# Antibody Fv edits against a bacterial DUF1905 domain-containing protein

Target, a bacterial DUF1905 domain-containing protein: MRYNLRGKVWIYPGEAAWRFVNVSKQAARDIKENFGDSRRGFGSIPVTVKVGKTIWNTSIFPDSRSGTYLLPLKKEVRVEEGILAGKQLRYALTIRT

Starting Fv, numbered sequentially along each chain: VH: QVQLVQSGAELKKPGSSVKVSCKASGYTPLFQLINWVKQAPGQGLEWIGRIDLNSGTTHYNQDFKDKATLTVDKSTNTAYMELSSLRSEDTAVYYCARQFLRYLYDWGQGTLVTVSS VL: DIQMTQSPSTLSASVGDRVTITCKASENIDDDLSWYQQKPGKAPKLLIYGASNLQTGVPSRFSGSGSGTDFTLTISSLQPDDFATYYCGQNYDTPITFGQGTKVEVK

Computed backbone of the complex, before any changes:
Amino acid sequence: MRYNLRGKVWIYPGEAAWRFVNVSKQAARDIKENFGDSRRGFGSIPVTVKVGKTIWNTSIFPDSRSGTYLLPLKKEVRVEEGILAGKQLRYALTIRT
Amino acid sequence: QVQLVQSGAELKKPGSSVKVSCKASGYTPLFQLINWVKQAPGQGLEWIGRIDLNSGTTHYNQDFKDKATLTVDKSTNTAYMELSSLRSEDTAVYYCARQFLRYLYDWGQGTLVTVSS
Amino acid sequence: DIQMTQSPSTLSASVGDRVTITCKASENIDDDLSWYQQKPGKAPKLLIYGASNLQTGVPSRFSGSGSGTDFTLTISSLQPDDFATYYCGQNYDTPITFGQGTKVEVK
């Protein structure tokens, strides 16, 4: 299952200036409903992400406060694709089973 | 800046129990996961388990599931680890460590637990 | 469980040396590898996260590389403050596991 998503990139204060985008509430609900068996330690879910021409493997992490998942954006990907905090990011998310 | 302050050293007899505290200050609400790690004298690091400060959800290393019990007091932002049926092999420094994403970013100062007859 | 094997266990070096420590995972852990430094009587300190990302406040002489199963920590020019024990650790899957440690000591 592939999700084509958009989200605003934000900077997590204090921790190595990590950048995130939140998976939409609707996509997060669908992922919880259809991919519960793909969960790894503490509810994280392995994914493949595509932004522009860059494809990489990472995980999305449950965020109980928003009821969604966080997608961390690695520095090398941000540099390669020109990803900037405060801007909308278009990305494709594929759950790894 | 997150700080983890652990309770002080403990001298215990075999068969007793001990409860070590880990108070988080400056902690952000995102990824409130506290891990516990054992380091026996002259030895490496061994993961005991993890607790979410918000939900109280726990995960244990199977080697410690009958030894350690992890709890949380959300009102004081404090994690606890109780070690039961203490034996001499439980003598170690015990660390709490804050997890952010998959990495142990901040560590408490450690709590020495000495078990002697 | 994912086993982490460090090499070497002990390393004797002089100030100014280039130091390389390796860590091998028994199965793929993507880039979910951390490096920790520990000095006697002190808690471990995170140096590198995500295999290659330098933690804030860590000197630039430290670097990390690798993905999958094979990872390397490099100190480009060893300084007196760098004599310590180094651990790799993974949290790709539960349980969290660490390498046995590499003690870097004065030659």

All structures and binding effects described here were predicted by computer, not measured.

## Step 1: VH F100R

VH F100R, in CDR-H3, was predicted to destabilize the complex severely relative to the starting design, which remained the reference. Phe100 had nestled among the target's Tyr12, Glu15, Trp18 and Phe20, whereas the arginine variant could not be placed reliably on the target. This largely aromatic site probably suited a nonpolar ring better than a flexible cation, despite the nearby glutamate.

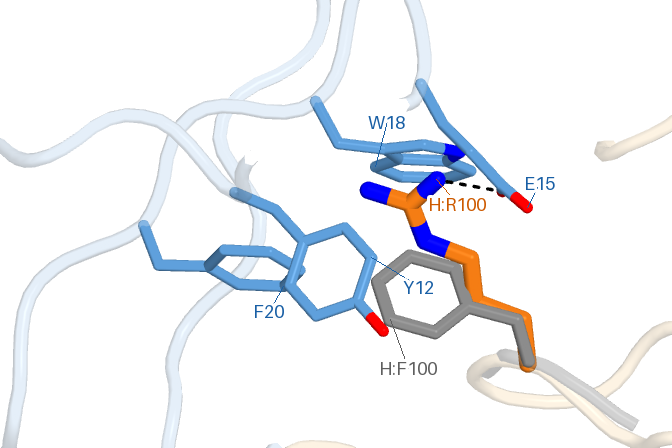
VH F100R beside target Tyr12, Glu15, Trp18 and Phe20, with the old side chain gray, the new one orange and target residues blue. Each close-up shows one of several predicted models, with close polar atoms joined by dashes; only those that persist from model to model count as bonds in the text.

## Step 2: VH T28N

With VH T28N, in CDR-H1, predicted affinity was essentially unchanged, and the edit was not kept. Asparagine preserved threonine's hydrogen bond to target Tyr12 but not its packing there, and VL Tyr92 lost its packing with target Arg40. Either small polar side chain seemed adequate.

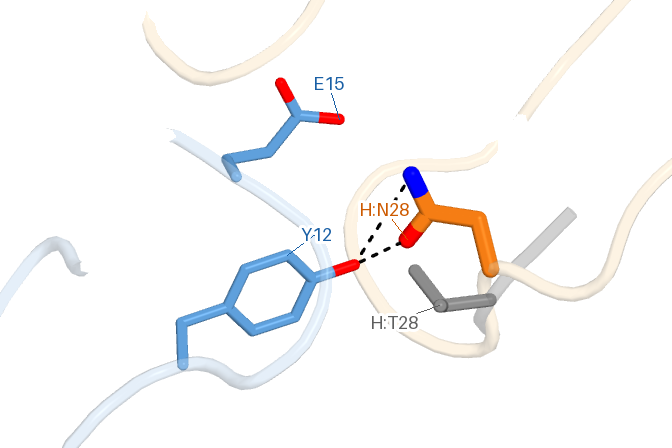
VH T28N near target Tyr12 and Glu15.

## Step 3: VH and VL interface position VL Q55I

VL Q55I, in CDR-L2, made no appreciable difference to predicted binding and was dropped. Neither side chain touched the target consistently, so the added hydrophobic surface had no evident partner. Elsewhere, VH Leu30 reached target Phe20, while VH Tyr105 lost contact with target Glu15.

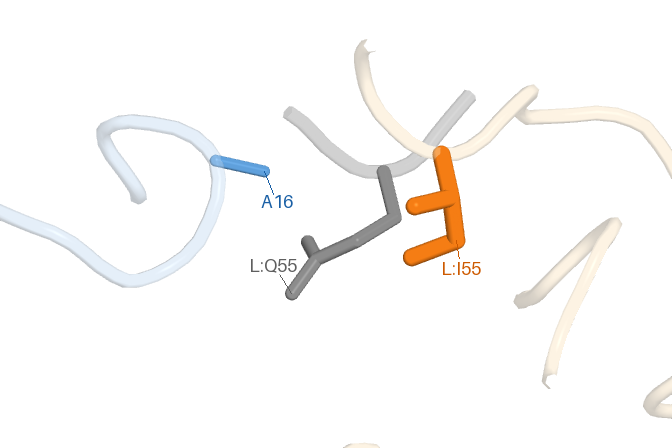
VL Q55I near target Ala16.

## Step 4: VH T28N and VH P29S

Combining VH T28N and VH P29S gave a predicted binder on a par with the reference, which stood. Asn28 both touched and hydrogen-bonded to target Tyr12. Ser29 replaced proline's packing against target Arg65 with a hydrogen bond, and VH Tyr105 slipped off target Glu15. The polar link apparently offered no net advantage.

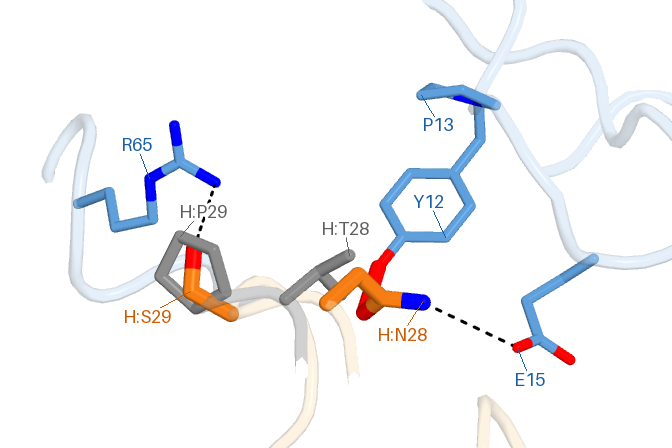
VH T28N and VH P29S with target Tyr12, Pro13, Glu15 and Arg65.

## Step 5: VH R102H and VL D32E

VH R102H and VL D32E together were predicted to strengthen binding, and this variant became the reference. In CDR-H3, Arg102 had hydrogen-bonded to target Ser44 and Ser59 and lain against Phe61. Histidine kept the Ser44 and Phe61 contacts and added target Phe42. In CDR-L1, Asp32 had lacked a steady partner, but the longer glutamate took over the bond to Ser59. Less positive charge facing an arginine-rich surface may also have helped, though neither edit was tested alone.

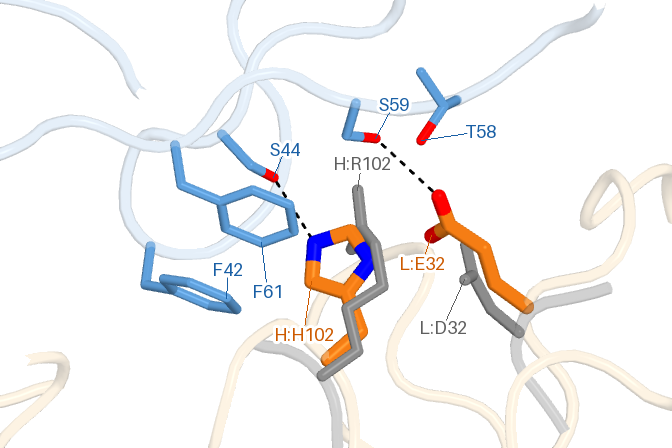
VH R102H and VL D32E with target Phe42, Ser44, Ser59 and Phe61.

## Step 6: VL Y49G

The framework edit VL Y49G lowered predicted affinity and was discarded. Tyr49 had rested against target Trp18, which glycine hardly reached. VL Asn53 came into contact with the tryptophan instead, but was apparently no substitute for an aromatic ring.

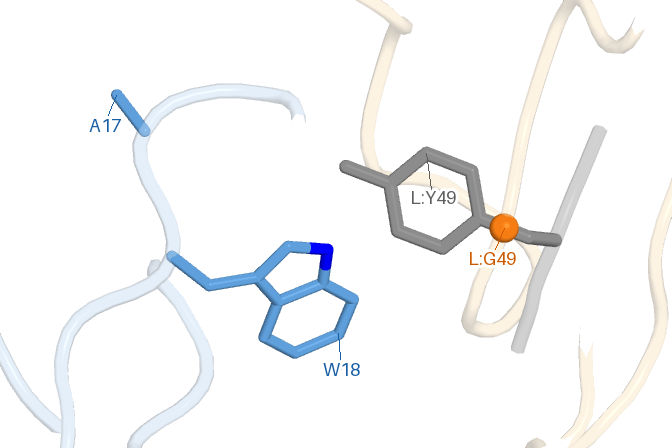
VL Y49G beside target Ala17 and Trp18.

## Step 7: VL Y92W

VL Y92W, in CDR-L3, left predicted binding about the same and was not retained. Like tyrosine, tryptophan lay against target Arg40 and hydrogen-bonded to it through the backbone, suggesting that either ring served. VL Asp93 gained a hydrogen bond to the backbone of target Gly41, while VL Glu32 lost its bond to target Ser59.

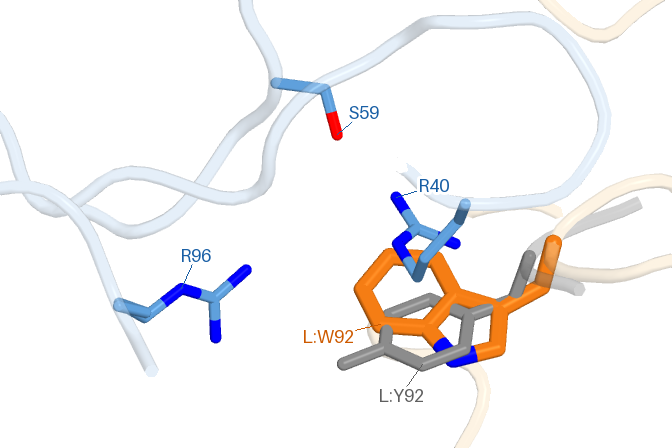
VL Y92W with target Arg40, Ser59 and Arg96.

## Step 8: VL T94E

Predicted affinity held level with VL T94E, also in CDR-L3, so the reference stayed. Glutamate made fuller contact with target Gly41, which threonine had only grazed, but its charge found no partner.

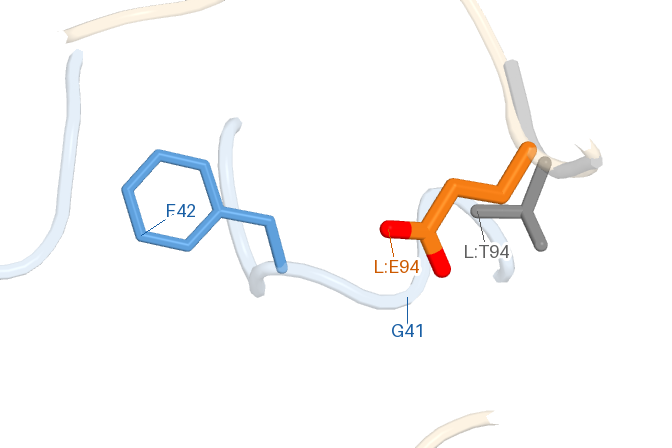
VL T94E near target Gly41 and Phe42.

## Step 9: VH L30M and VL D30N

The variant carrying VH L30M and VL D30N was a poorer predicted binder and was set aside. Methionine kept leucine's contacts with target Tyr12 and Leu70 and added Trp10. In CDR-L1, the neutral Asn30 gave up aspartate's salt bridge to target Arg96 and merely brushed Asn57, Thr58 and Arg96. The lost ion pair was the likelier cause, although the edits were not separated.

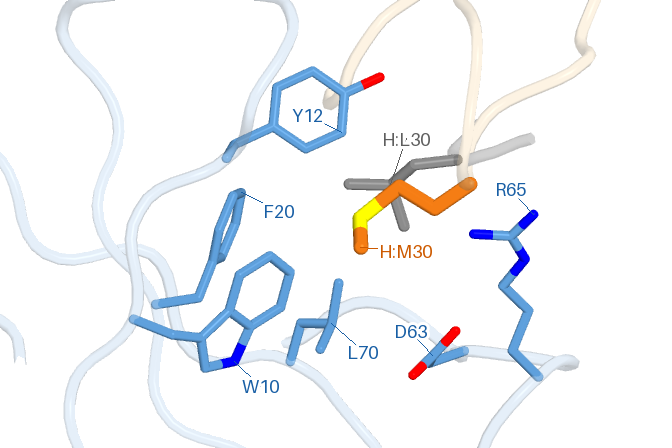
VH L30M among target Trp10, Tyr12, Phe20 and Leu70.

## Step 10: VH L30I and VL D93N

VH L30I with VL D93N had no clear effect on predicted binding, and neither was kept. Isoleucine retained target Tyr12 and exchanged Leu70 for Trp10. Asn93 largely withdrew from target Arg40, which Asp93 had touched without a salt bridge in this reference. Losing an unpaired charge may have cost little.

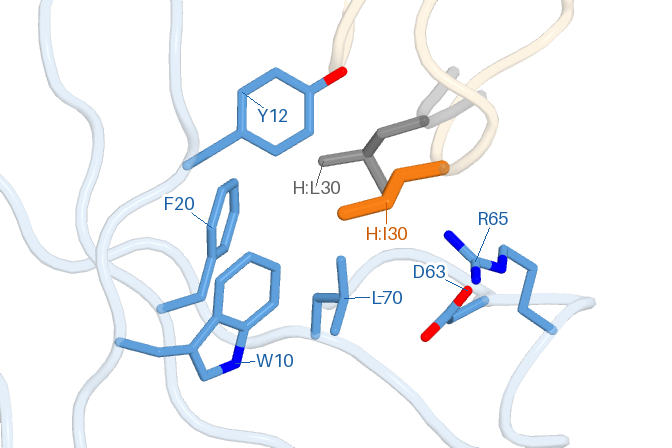
VH L30I among target Trp10, Tyr12, Phe20 and Leu70.

## Step 11: VH F100R and VL D30T

Predicted binding was far weaker with VH F100R and VL D30T, and both were rejected. The edits removed the ring seated among target Tyr12, Glu15, Trp18 and Phe20, along with the acid paired with target Arg96. No trustworthy binding geometry emerged. F100R alone had done similar damage in step 1, so the threonine's share could not be judged.

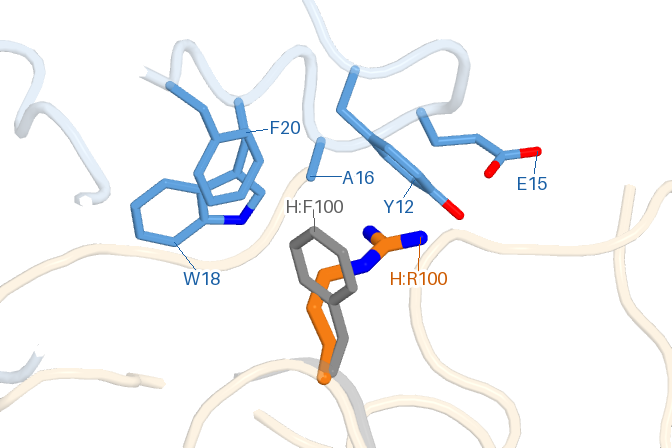
VH F100R beside target Tyr12, Glu15, Trp18 and Phe20.

## Step 12: VL E32G and VL Y49N

VL E32G and VL Y49N were jointly predicted to weaken binding and were not adopted. Glycine forfeited the hydrogen bond to target Ser59, and asparagine scarcely met target Trp18, echoing step 6. The losses extended to VH, where Phe31 left target Leu70, and both Arg98 and Phe100 lost target Glu15, breaking the arginine's salt bridge.

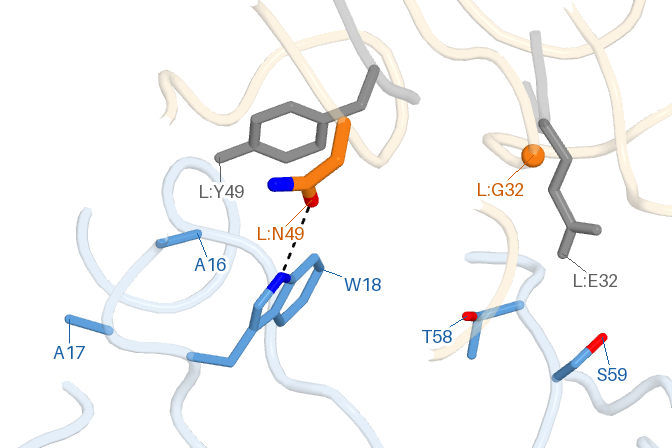
VL Y49N and VL E32G with target Trp18, Thr58 and Ser59.

## Step 13: VL D31W and VL Y92Q

Pairing VL D31W with VL Y92Q gave lower predicted affinity, leaving the reference in place. In CDR-L1, Trp31 leaned on target Lys74 but could not reproduce aspartate's salt bridge. Gln92 kept the backbone hydrogen bond to target Arg40 without the ring's packing. VL Glu32 also lost target Ser59, and a new salt bridge from VL Asp93 to target Arg39 apparently did not compensate. Either edit could have been responsible.

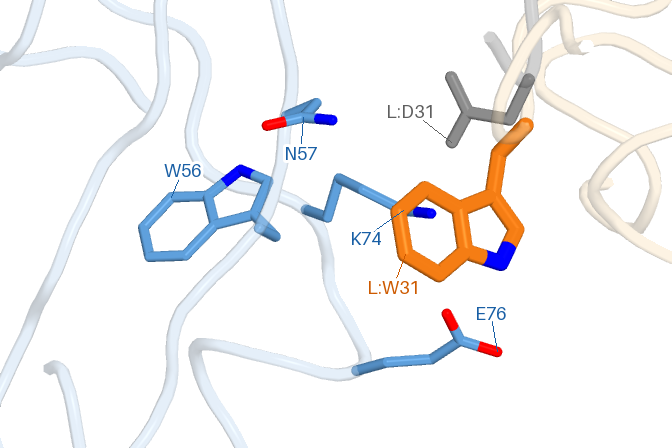
VL D31W near target Trp56, Asn57, Lys74 and Glu76.

## Step 14: VH P29R and VH F31R

The CDR-H1 edits VH P29R and VH F31R were predicted to destabilize the complex and were discarded. Arg29 kept proline's contact with target Arg65, reached Trp10 and Tyr12, and added a backbone hydrogen bond to Tyr12 and a salt bridge to Asp63. Arg31 abandoned phenylalanine's seat on target Phe61 and Leu70 for a hydrogen bond to the Phe42 backbone. VH Leu30 and Tyr105 also lost target Tyr12 and Glu15, respectively. The lost hydrophobic packing plausibly outweighed the polar gains.

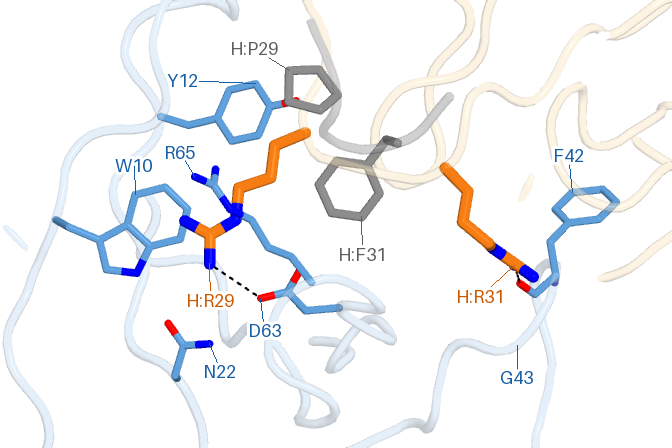
VH P29R and VH F31R with target Trp10, Tyr12, Phe42, Asp63 and Arg65.

## Step 15: VH Y105S

VH Y105S, in CDR-H3, was predicted to stabilize the complex and became part of the reference. Tyr105 had touched target Glu15 and hydrogen-bonded to Trp18, whereas serine only skimmed Glu15. VH Tyr103 took over the bond to Trp18, and VL Thr94 gained one to the backbone of target Gly41, although VH His102 lost target Ser44 and Phe61. Removing bulk may have let the loops settle differently, but the contacts did not fully explain the gain.

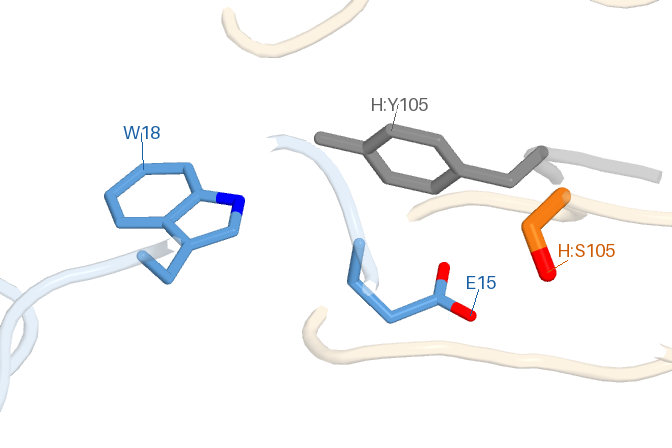
VH Y105S beside target Glu15 and Trp18.

## Step 16: VH F31N

VH F31N produced a much poorer predicted binder and was rejected. Asparagine left target Phe61 and Leu70, touching Ser64 and hydrogen-bonding to Ser64 and Arg65. VH Thr28, Pro29 and His59 also gained contacts, with target Arg65, Tyr12 and Phe42, respectively. This single edit pointed to the hydrophobic contact of Phe31 as worth more than all those additions.

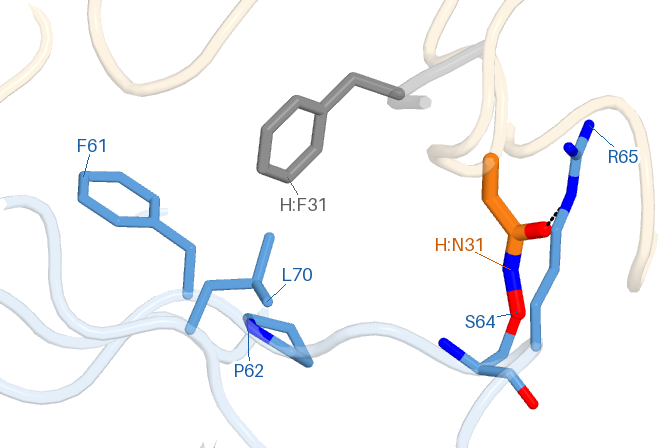
VH F31N with target Phe61, Ser64, Arg65 and Leu70.

## Step 17: VH F31W and VH Y103F

With VH F31W and VH Y103F, predicted binding was weaker, and the reference was unchanged. Tryptophan kept target Phe61 and Leu70, extended to Phe20 and Phe42, and hydrogen-bonded to the Pro62 backbone. Phe103, lacking tyrosine's hydroxyl, lost target Trp18, and VL Thr94 lost its bond to target Gly41. The missing hydroxyl or crowding by the larger ring could each have accounted for the decline.

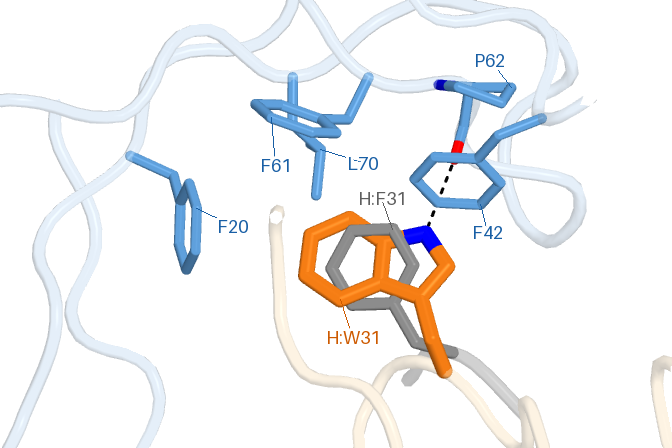
VH F31W among target Phe20, Phe42, Phe61, Pro62 and Leu70.

## Step 18: VH P29D and VL Y49H

VH P29D together with VL Y49H raised predicted affinity, and both were carried forward. Asp29 lay against target Arg65, which proline had only grazed in this reference. The charges were complementary, though no salt bridge appeared. His49 maintained a ring against target Trp18, unlike the earlier glycine and asparagine. VH His102 regained target Phe61, and VL Asn91 reached target Phe42. The benefit could not be assigned to either edit alone.

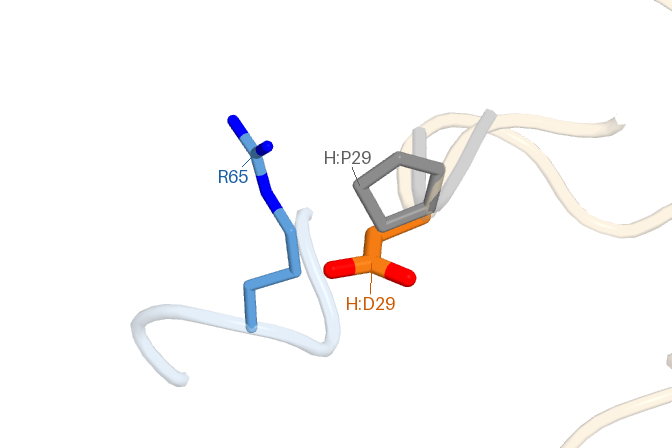
VH P29D beside target Arg65.

## The final design

The best design carried VH P29D, R102H and Y105S with VL D32E and Y49H. It had a confidently modelled interface and was a far better predicted binder than the starting Fv.

Final sequence: VH: QVQLVQSGAELKKPGSSVKVSCKASGYTDLFQLINWVKQAPGQGLEWIGRIDLNSGTTHYNQDFKDKATLTVDKSTNTAYMELSSLRSEDTAVYYCARQFLHYLSDWGQGTLVTVSS VL: DIQMTQSPSTLSASVGDRVTITCKASENIDDELSWYQQKPGKAPKLLIHGASNLQTGVPSRFSGSGSGTDFTLTISSLQPDDFATYYCGQNYDTPITFGQGTKVEVK

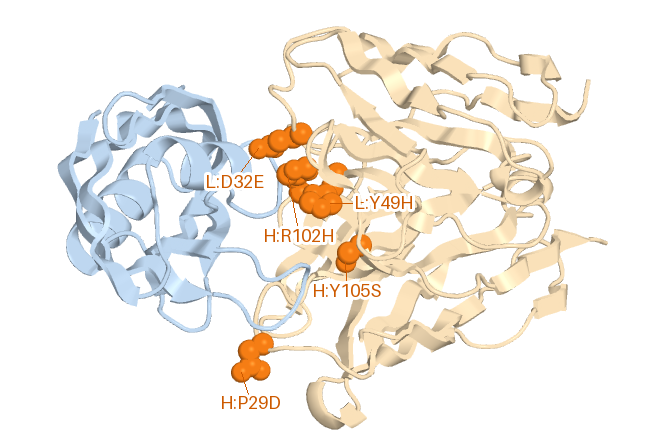
The final complex, with the target pale blue, the binder pale orange and side chains that differ from the start as orange spheres.

## What the target wants from a binder

The predictions favored a hydrophobic core built on VH Phe100, among target Tyr12, Trp18 and Phe20, and VH Phe31, against target Phe61 and Leu70. VH Leu30 and Leu101 filled out this core. Target Trp18 was best served by a ring at VL 49, either tyrosine or histidine, and in the final design it also hydrogen-bonded to VH Tyr103. Histidine at VH 102 and the small serine at VH 105 completed the favored CDR-H3.

Around the core, the favored design matched target cations with acids: VL Asp30 with Arg96, VL Asp31 with Lys74, VL Glu32 with Arg40, VL Asp93 with Arg39, and VH Asp29 near Arg65. Support for these individual charges came only from paired edits, and the one at VL 93 appeared dispensable when tested. VH 28 and VL 55 and 94 tolerated the substitutions tried, and VL 92 accepted tyrosine or tryptophan.

The predictions argued against charged or polar replacements for the core phenylalanines, against stripping the ring from VL 49 and, less firmly, against neutralizing the CDR-L1 acids. Extra hydrogen bonds did not make up for lost aromatic packing.